# Mutating a minibinder against a BamE domain-containing protein

The target is an outer membrane protein assembly factor BamE domain-containing protein from Pseudomonadota.

Target sequence: MRLFAVAMLPLALWMGADARAQSKLAPGSDGFLCCNMRTDGGWISDANYEESIKTMIPYGTPLKFRGLGRNRANIEIQGKRQSIGNDYSRNISPDEFAARYIVLEDPRAKAARFPARIRSAIEAAKVTNGMTREQVTMAIGWPIASETPDINARVWKYWLWSFSPFQVNFNGNGIVTSVTGDAETLSKVYQR

Starting binder: SEKRRFHSLLDKLFHAYDKYGPNSEEVKELLEEALKFADENNISPFMPPPDKEILEEIAKEVEK

Predicted starting complex, target first:
Amino acid sequence: MRLFAVAMLPLALWMGADARAQSKLAPGSDGFLCCNMRTDGGWISDANYEESIKTMIPYGTPLKFRGLGRNRANIEIQGKRQSIGNDYSRNISPDEFAARYIVLEDPRAKAARFPARIRSAIEAAKVTNGMTREQVTMAIGWPIASETPDINARVWKYWLWSFSPFQVNFNGNGIVTSVTGDAETLSKVYQR
Amino acid sequence: SEKRRFHSLLDKLFHAYDKYGPNSEEVKELLEEALKFADENNISPFMPPPDKEILEEIAKEVEK
């Protein structure tokens, strides 16, 4: 009895959620922004570069998907059009690109169940040790696919801006063990 | 700094490319400006890999 309950129930629920997350988005769908993403007022680059002129759109911000465009997922936030731009992830399909950034379940509802230290780091747009891969993406976005083509890699490569690289390092269980980069970069992206 | 100015130029170029496409005057002018700036300021040999790769892709599209 114990072996059947453990093996069947958790695996089925886990696989069901993953399968839904891979579904194609239909234009007109309501969703949420996956991640803390920076905008210049119309363009939200997948690189998520820090710039003084950009503002943060928090993870979980509601949006409407308007459809795929040239190297972009078109969205509407609070009645205003924006694009999630594929500047550096063109080795994944347009549908997968959109599905990374536009999620159907509210990330804030998920984060309400996280330990307070993890949730605080996500809200500060910083990585902290002990985060899962999903929690890292909520905090700072996805690593660009051109430089991290395998999301199961032990190292996710990021750039705070063009000349400010950092790496998120995972153990074999997909848990953050460290973030490496120069001191100025780490002061902005890493909550120890 | 020169690196910060280059970064700002690249951001403008990539946005213009995805908004207006490779045949726009904005992309053509920004591409020429970015390449010239990188050469004049000795950035070209040290260009970050992701920026180099996409800049080369844009340049090929503009030449078509």

All structures here are computed, and designs are judged by predicted interface scores, not measured affinities.

## Design 1: R4Q, S8G, P48E

In the starting binder, R4 lies against target W161, P48 rests on target S162 and F163, and S8 has no steady partner. Mutating all three gives a design that is inferior by the score, with no reliable pose. A charge beside F163 or a glycine loosening the first helix could be responsible.

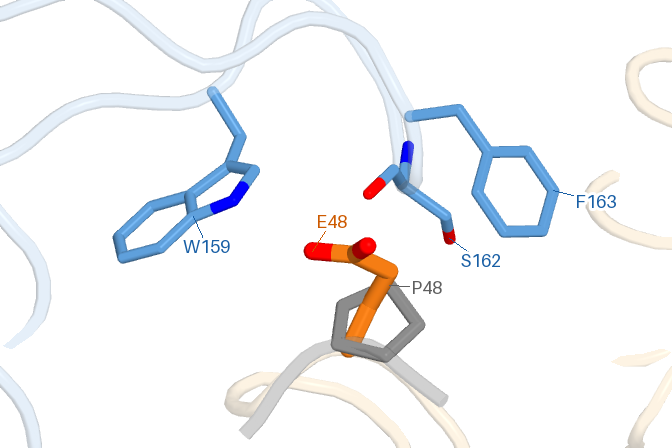
P48E near target W159, S162 and F163, with the old side chain gray, the new one orange and target residues blue. The close-ups each come from a single predicted structure, whose polar contacts are dashed; some don't hold up in repeat predictions, and the text doesn't count them.

## Design 2: H15N, K19E, P50E

Binder H15 contacts target W43, K19 grazes target R72, and P50 nestles among target Y88, I144, E147 and W159. By the score this design is inferior to the start, and it cannot be placed confidently. Glutamate at 50 probably suits neither the hydrophobic neighbors nor the negative charge of E147.

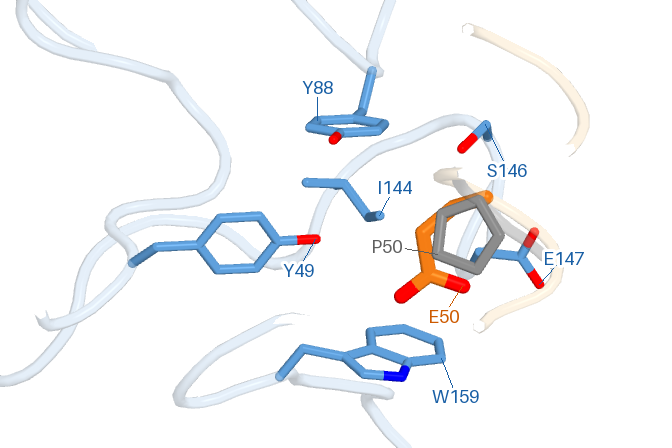
P50E, overlaid on the earlier pose, with target Y88, I144, E147 and W159.

## Design 3: K3L, P48A, E53V

Binder K3 lies across target W161 and F163, P48 meets target S162 and F163, and E53 sits near the like-charged target E147. The result is inferior by the score, and its pose is uncertain. Any relief from repulsion may be outweighed by the shorter side chains at 3 and 48.

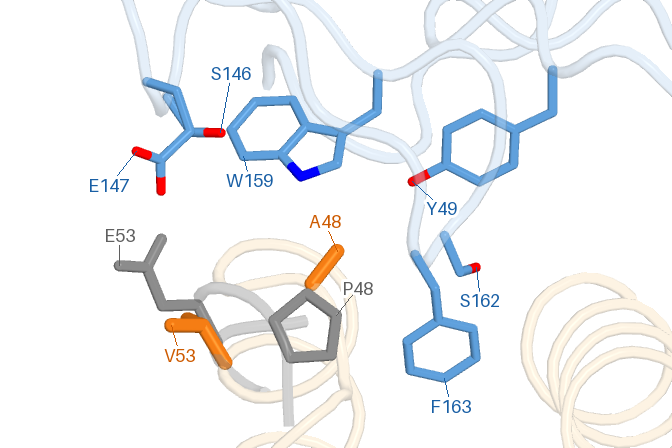
P48A and E53V with target E147, W159, S162 and F163.

## Design 4: H7V, D18Y, K19Q

Binder H7 touches target Y49 and W161 and hydrogen-bonds to target E51 and S162. D18 bonds to target N71 and R90 but sits near the acidic D87, while K19 brushes R72. The score rates this combination inferior, and no dependable pose emerges. Valine cannot reproduce histidine's side-chain hydrogen bonds, and tyrosine may crowd position 18.

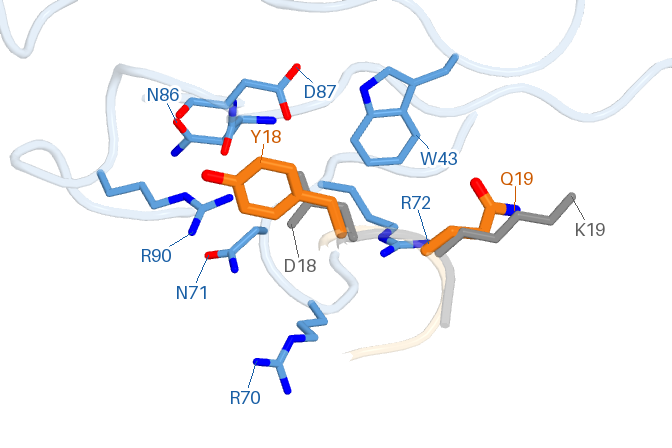
D18Y and K19Q, overlaid on the earlier pose, with target W43, N71, R72, D87 and R90.

## Design 5: H15N, E25K, P50E

The mutations at H15, on target W43, and P50, beside target Y88 and W159, return with one at E25, which has no steady contact. This design is also inferior by the score, without a trustworthy pose. The pair shared with design 2 is the likely problem, though its members cannot be separated. The start remains the running best.

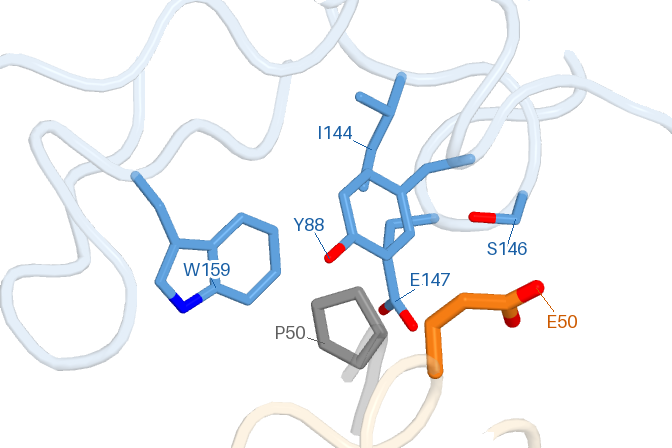
P50E among target Y88, I144, E147 and W159.

## Design 6: K3R, D18S, K19L

Binder K3 covers target W161 and F163, D18 sits between target R90 and D87, and K19 hardly reaches target R72. This design is far superior by the score and becomes the running best.

R3 keeps both aromatic contacts, and L19 packs against R72. S18 stays on target W43, hydrogen-bonds to both D87 and R90, and reaches target R70 and N71 through its backbone. A hydroxyl can donate and accept hydrogen bonds, so it plausibly suits this mixed-charge patch better than a carboxylate, although all three mutations share the credit.

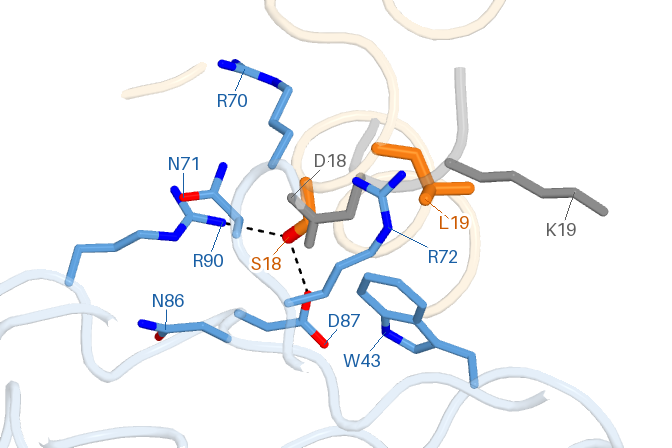
D18S and K19L with target W43, N71, R72, D87 and R90.

## Design 7: R3K, S8D, H15R

In the running best, R3 contacts target W161 and F163, S8 skims target E51, and H15 leans on target W43. The new design is inferior by the score. K3 and R15 keep the old partners, and R15 adds a salt bridge to target D40. However, D8 puts negative charge beside E51, and binder H7 and D11 lose bonds to the target's S162 backbone and K54. Those costs may outweigh the new bridge.

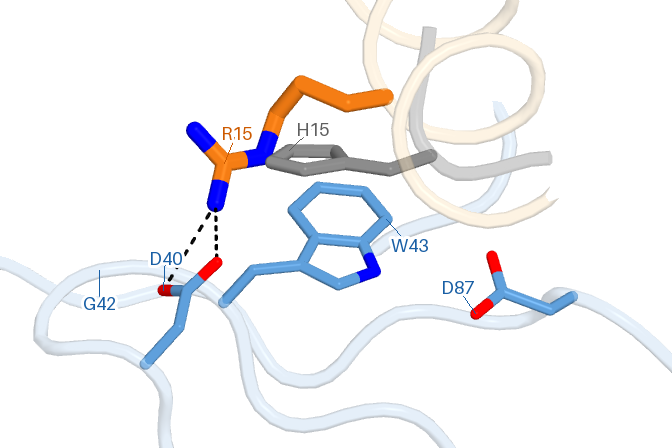
H15R beside target D40 and W43.

## Design 8: S18H, P22Y, P49M

Binder S18 links target D87 and R90, P22 grazes target R70, and P49 lightly touches target E147 and W159. By the score, the outcome is far inferior. H18 keeps W43 and D87 but loses the other hydrogen bonds, and neither Y22 nor M49 finds a steady partner. Binder F14, H15 and L19 also lose packing, suggesting that the larger ring displaces the helix.

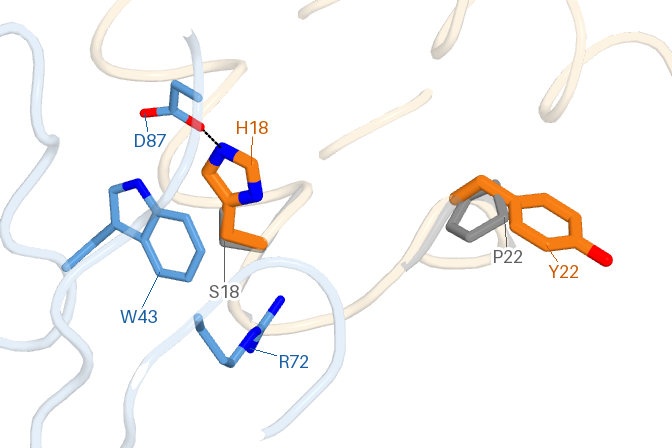
S18H and P22Y with target W43, R72 and D87, the old binder overlaid on the new pose.

## Design 9: Y17W, S18G, M47F

Binder Y17 brushes target R70 and R90, S18 bonds to target D87 and R90, and M47 has no steady contact. This trio proves far inferior by the score, leaving the pose unresolved. Glycine lacks the hydroxyl and favors helices poorly, so smallness alone is probably insufficient at 18, though the new aromatics may also interfere.

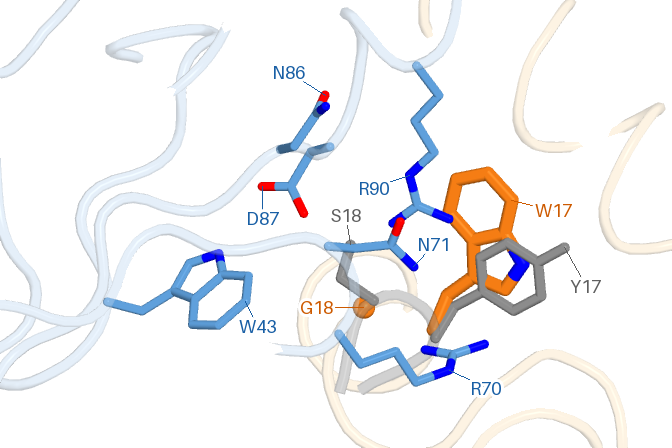
S18G and Y17W with target R70, N71, D87 and R90.

## Design 10: R3Y, P48K, I54N

Binder R3 and P48 both touch target F163, and I54 packs against target Y88. The score marks the design far inferior, and there is no convincing pose. Putting charged or polar groups at 48 and 54 probably disrupts the cover over these aromatic rings.

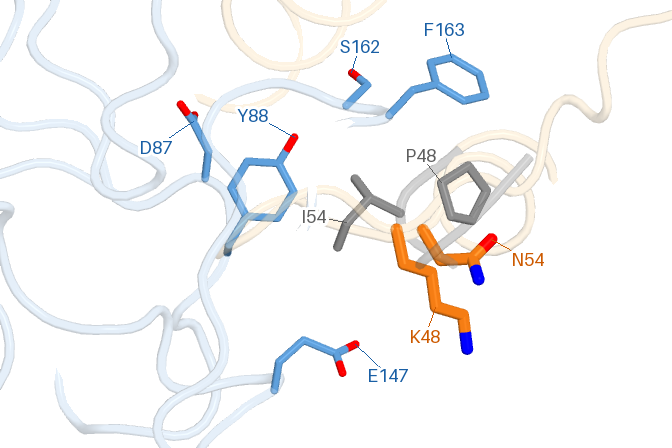
P48K and I54N, overlaid on the earlier pose, with target Y88, S162 and F163.

## Design 11: H15K, I43L, P48M

Binder H15 rests on target W43, I43 only just reaches target F163, and P48 contacts target S162 and F163. Superior by the score, this design takes over as the running best.

K15 keeps W43 and forms a salt bridge with target D40, M48 packs against F163 and target P165, and L43 has no steady contact. Methionine's flexible, nonpolar chain likely fits this hydrophobic surface. Arginine made the same D40 bridge in design 7, so that bridge alone does not guarantee a gain.

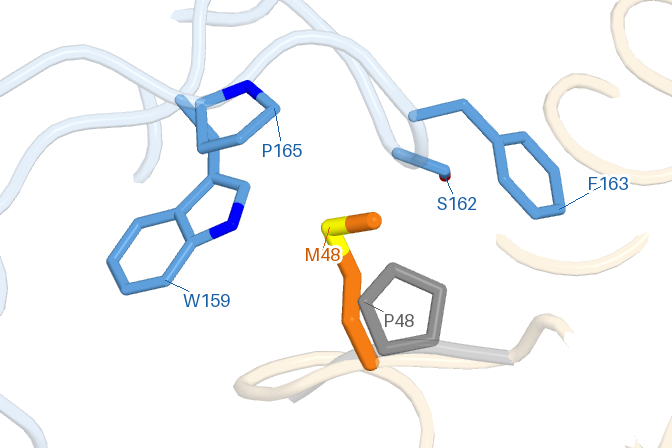
P48M beside target F163 and P165.

## Design 12: Y20I, M47R, E53A

Binder Y20 skims target R70, M47 skims target F163, and E53 lies near target E147. The design comes out far inferior by the score. I20 still grazes R70, R47 and A53 have no steady partners, and binder Y17 loses its packing on target R90. These modest changes do not explain so large a drop.

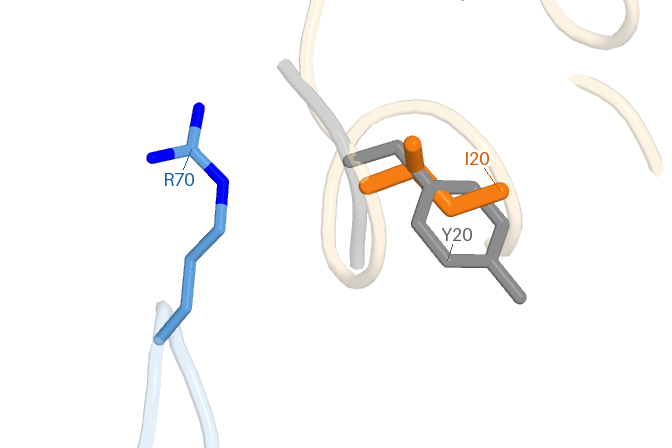
Y20I near target R70.

## Design 13: R4I, F46H, P50M

Binder R4 now bonds to target E50 as well as touching W161, F46 brushes target F163, and P50 sits among target Y88, I144, E147 and W159. The variant is far inferior by the score and cannot be positioned reliably. Isoleucine forfeits the salt bridge to E50. Since methionine, like glutamate, accompanies a lost pose, position 50 may need proline's compact, rigid ring.

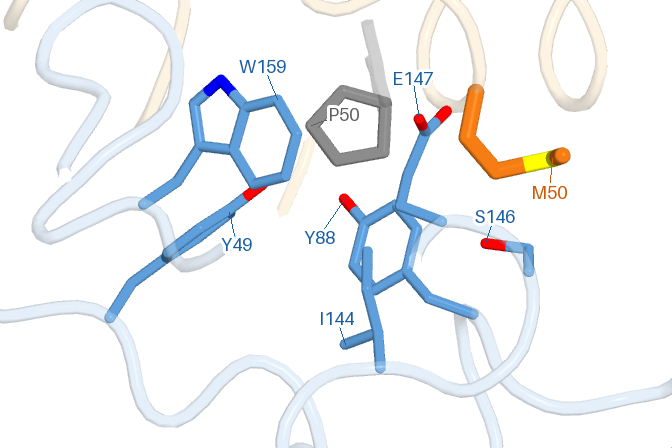
P50M with target Y88, I144, E147 and W159.

## Design 14: R3K, K52L, A59K

Binder R3 spans target W161 and F163, whereas K52 and A59 have no steady target contacts. The score finds this design inferior. K3 touches the same rings, and L52 and K59 gain nothing, so the contacts leave the result unexplained. Arginine's flat guanidinium may suit the aromatics better, or the other mutations may affect the binder's third helix.

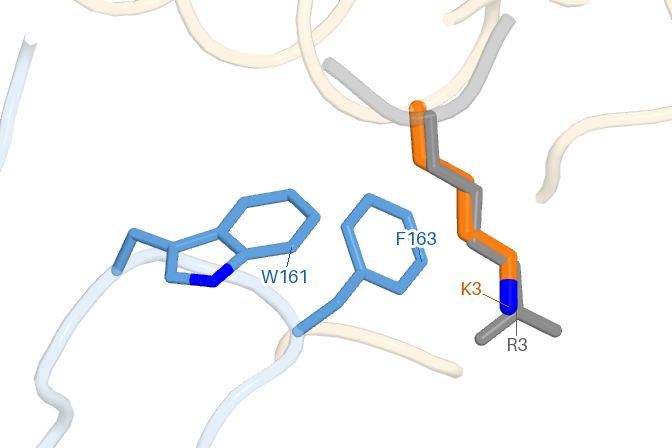
R3K against target W161 and F163.

## Design 15: R3K, Y17E, M48S

Binder R3 lies on target W161 and F163, Y17 on target R90, and M48 on target F163 and P165. These mutations leave the design inferior by the score. K3 keeps its partners and E17 forms a salt bridge with R90, but S48 trades both of methionine's contacts for target W159. Binder H7 also loses some of its hold on target S162. Lost packing probably outweighs the added charge pair.

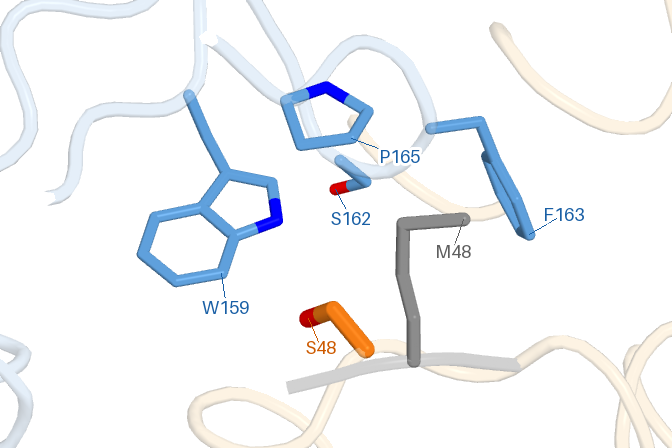
M48S with target W159, F163 and P165.

## Design 16: R3P, L19M, E53K

Binder R3 contacts target W161 and F163, L19 packs against target W43 and R72, and E53 sits near target E147. By the score, this design is far inferior. P3 retains both aromatic contacts and K53 forms a salt bridge with E147, but M19 only grazes target R70 and R72, and binder S18 loses its bond to target N71. Looser packing there, or proline's effect on the first helix, may be the cost.

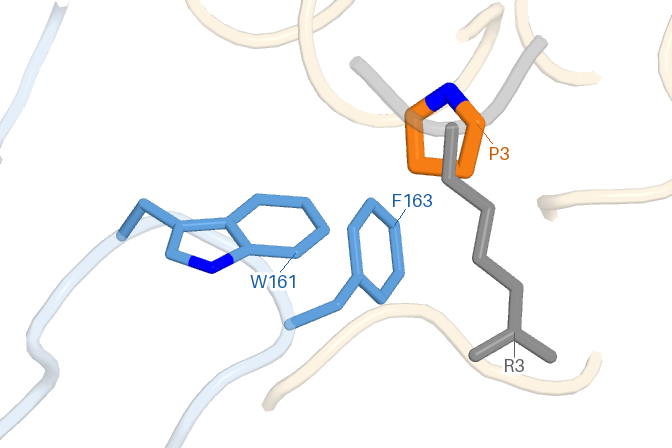
R3P beside target W161 and F163.

## The overall best

Design 11 is the overall best, far superior to the start by the score, with a confidently predicted interface. It carries K3R, H15K, D18S, K19L, I43L and P48M.

Final binder: SERRRFHSLLDKLFKAYSLYGPNSEEVKELLEEALKFADENNLSPFMMPPDKEILEEIAKEVEK

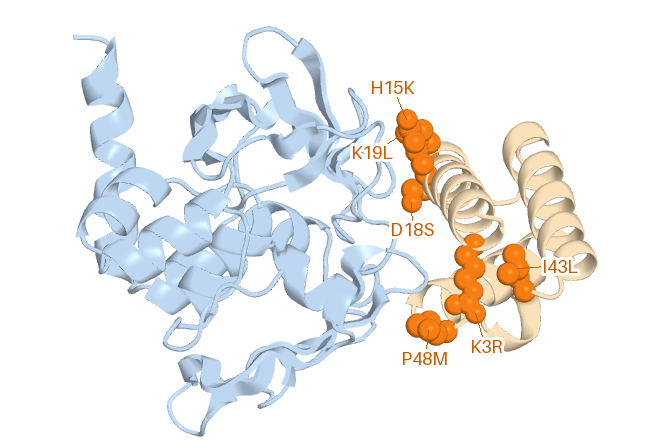
The final complex, with the target pale blue, the binder pale orange and the mutated side chains as orange spheres.

## What this target wants

Because mutations came in groups, these preferences are inferences. The predictions favor covering the target's aromatics: binder R3, R4 and F6 over W161 and F163, nonpolar M48 on F163 and P165, compact P50 among Y88, I144 and W159, and hydrophobic F14 and I54 on Y88.

They also favor well-matched polar groups. Binder H7 and D51 both hydrogen-bond to target S162, while R4, D11 and K15 pair with target E50, K54 and D40, respectively. Position 18 appears to need a small hydroxyl-bearing side chain between target D87 and R90, with leucine at 19 against target W43 and R72.

The predictions argue against replacing P50, putting aromatics or glycine at 18, using small or charged residues at 48, and adding an acid beside target E51. Nor do they favor new salt bridges that come at the expense of existing packing.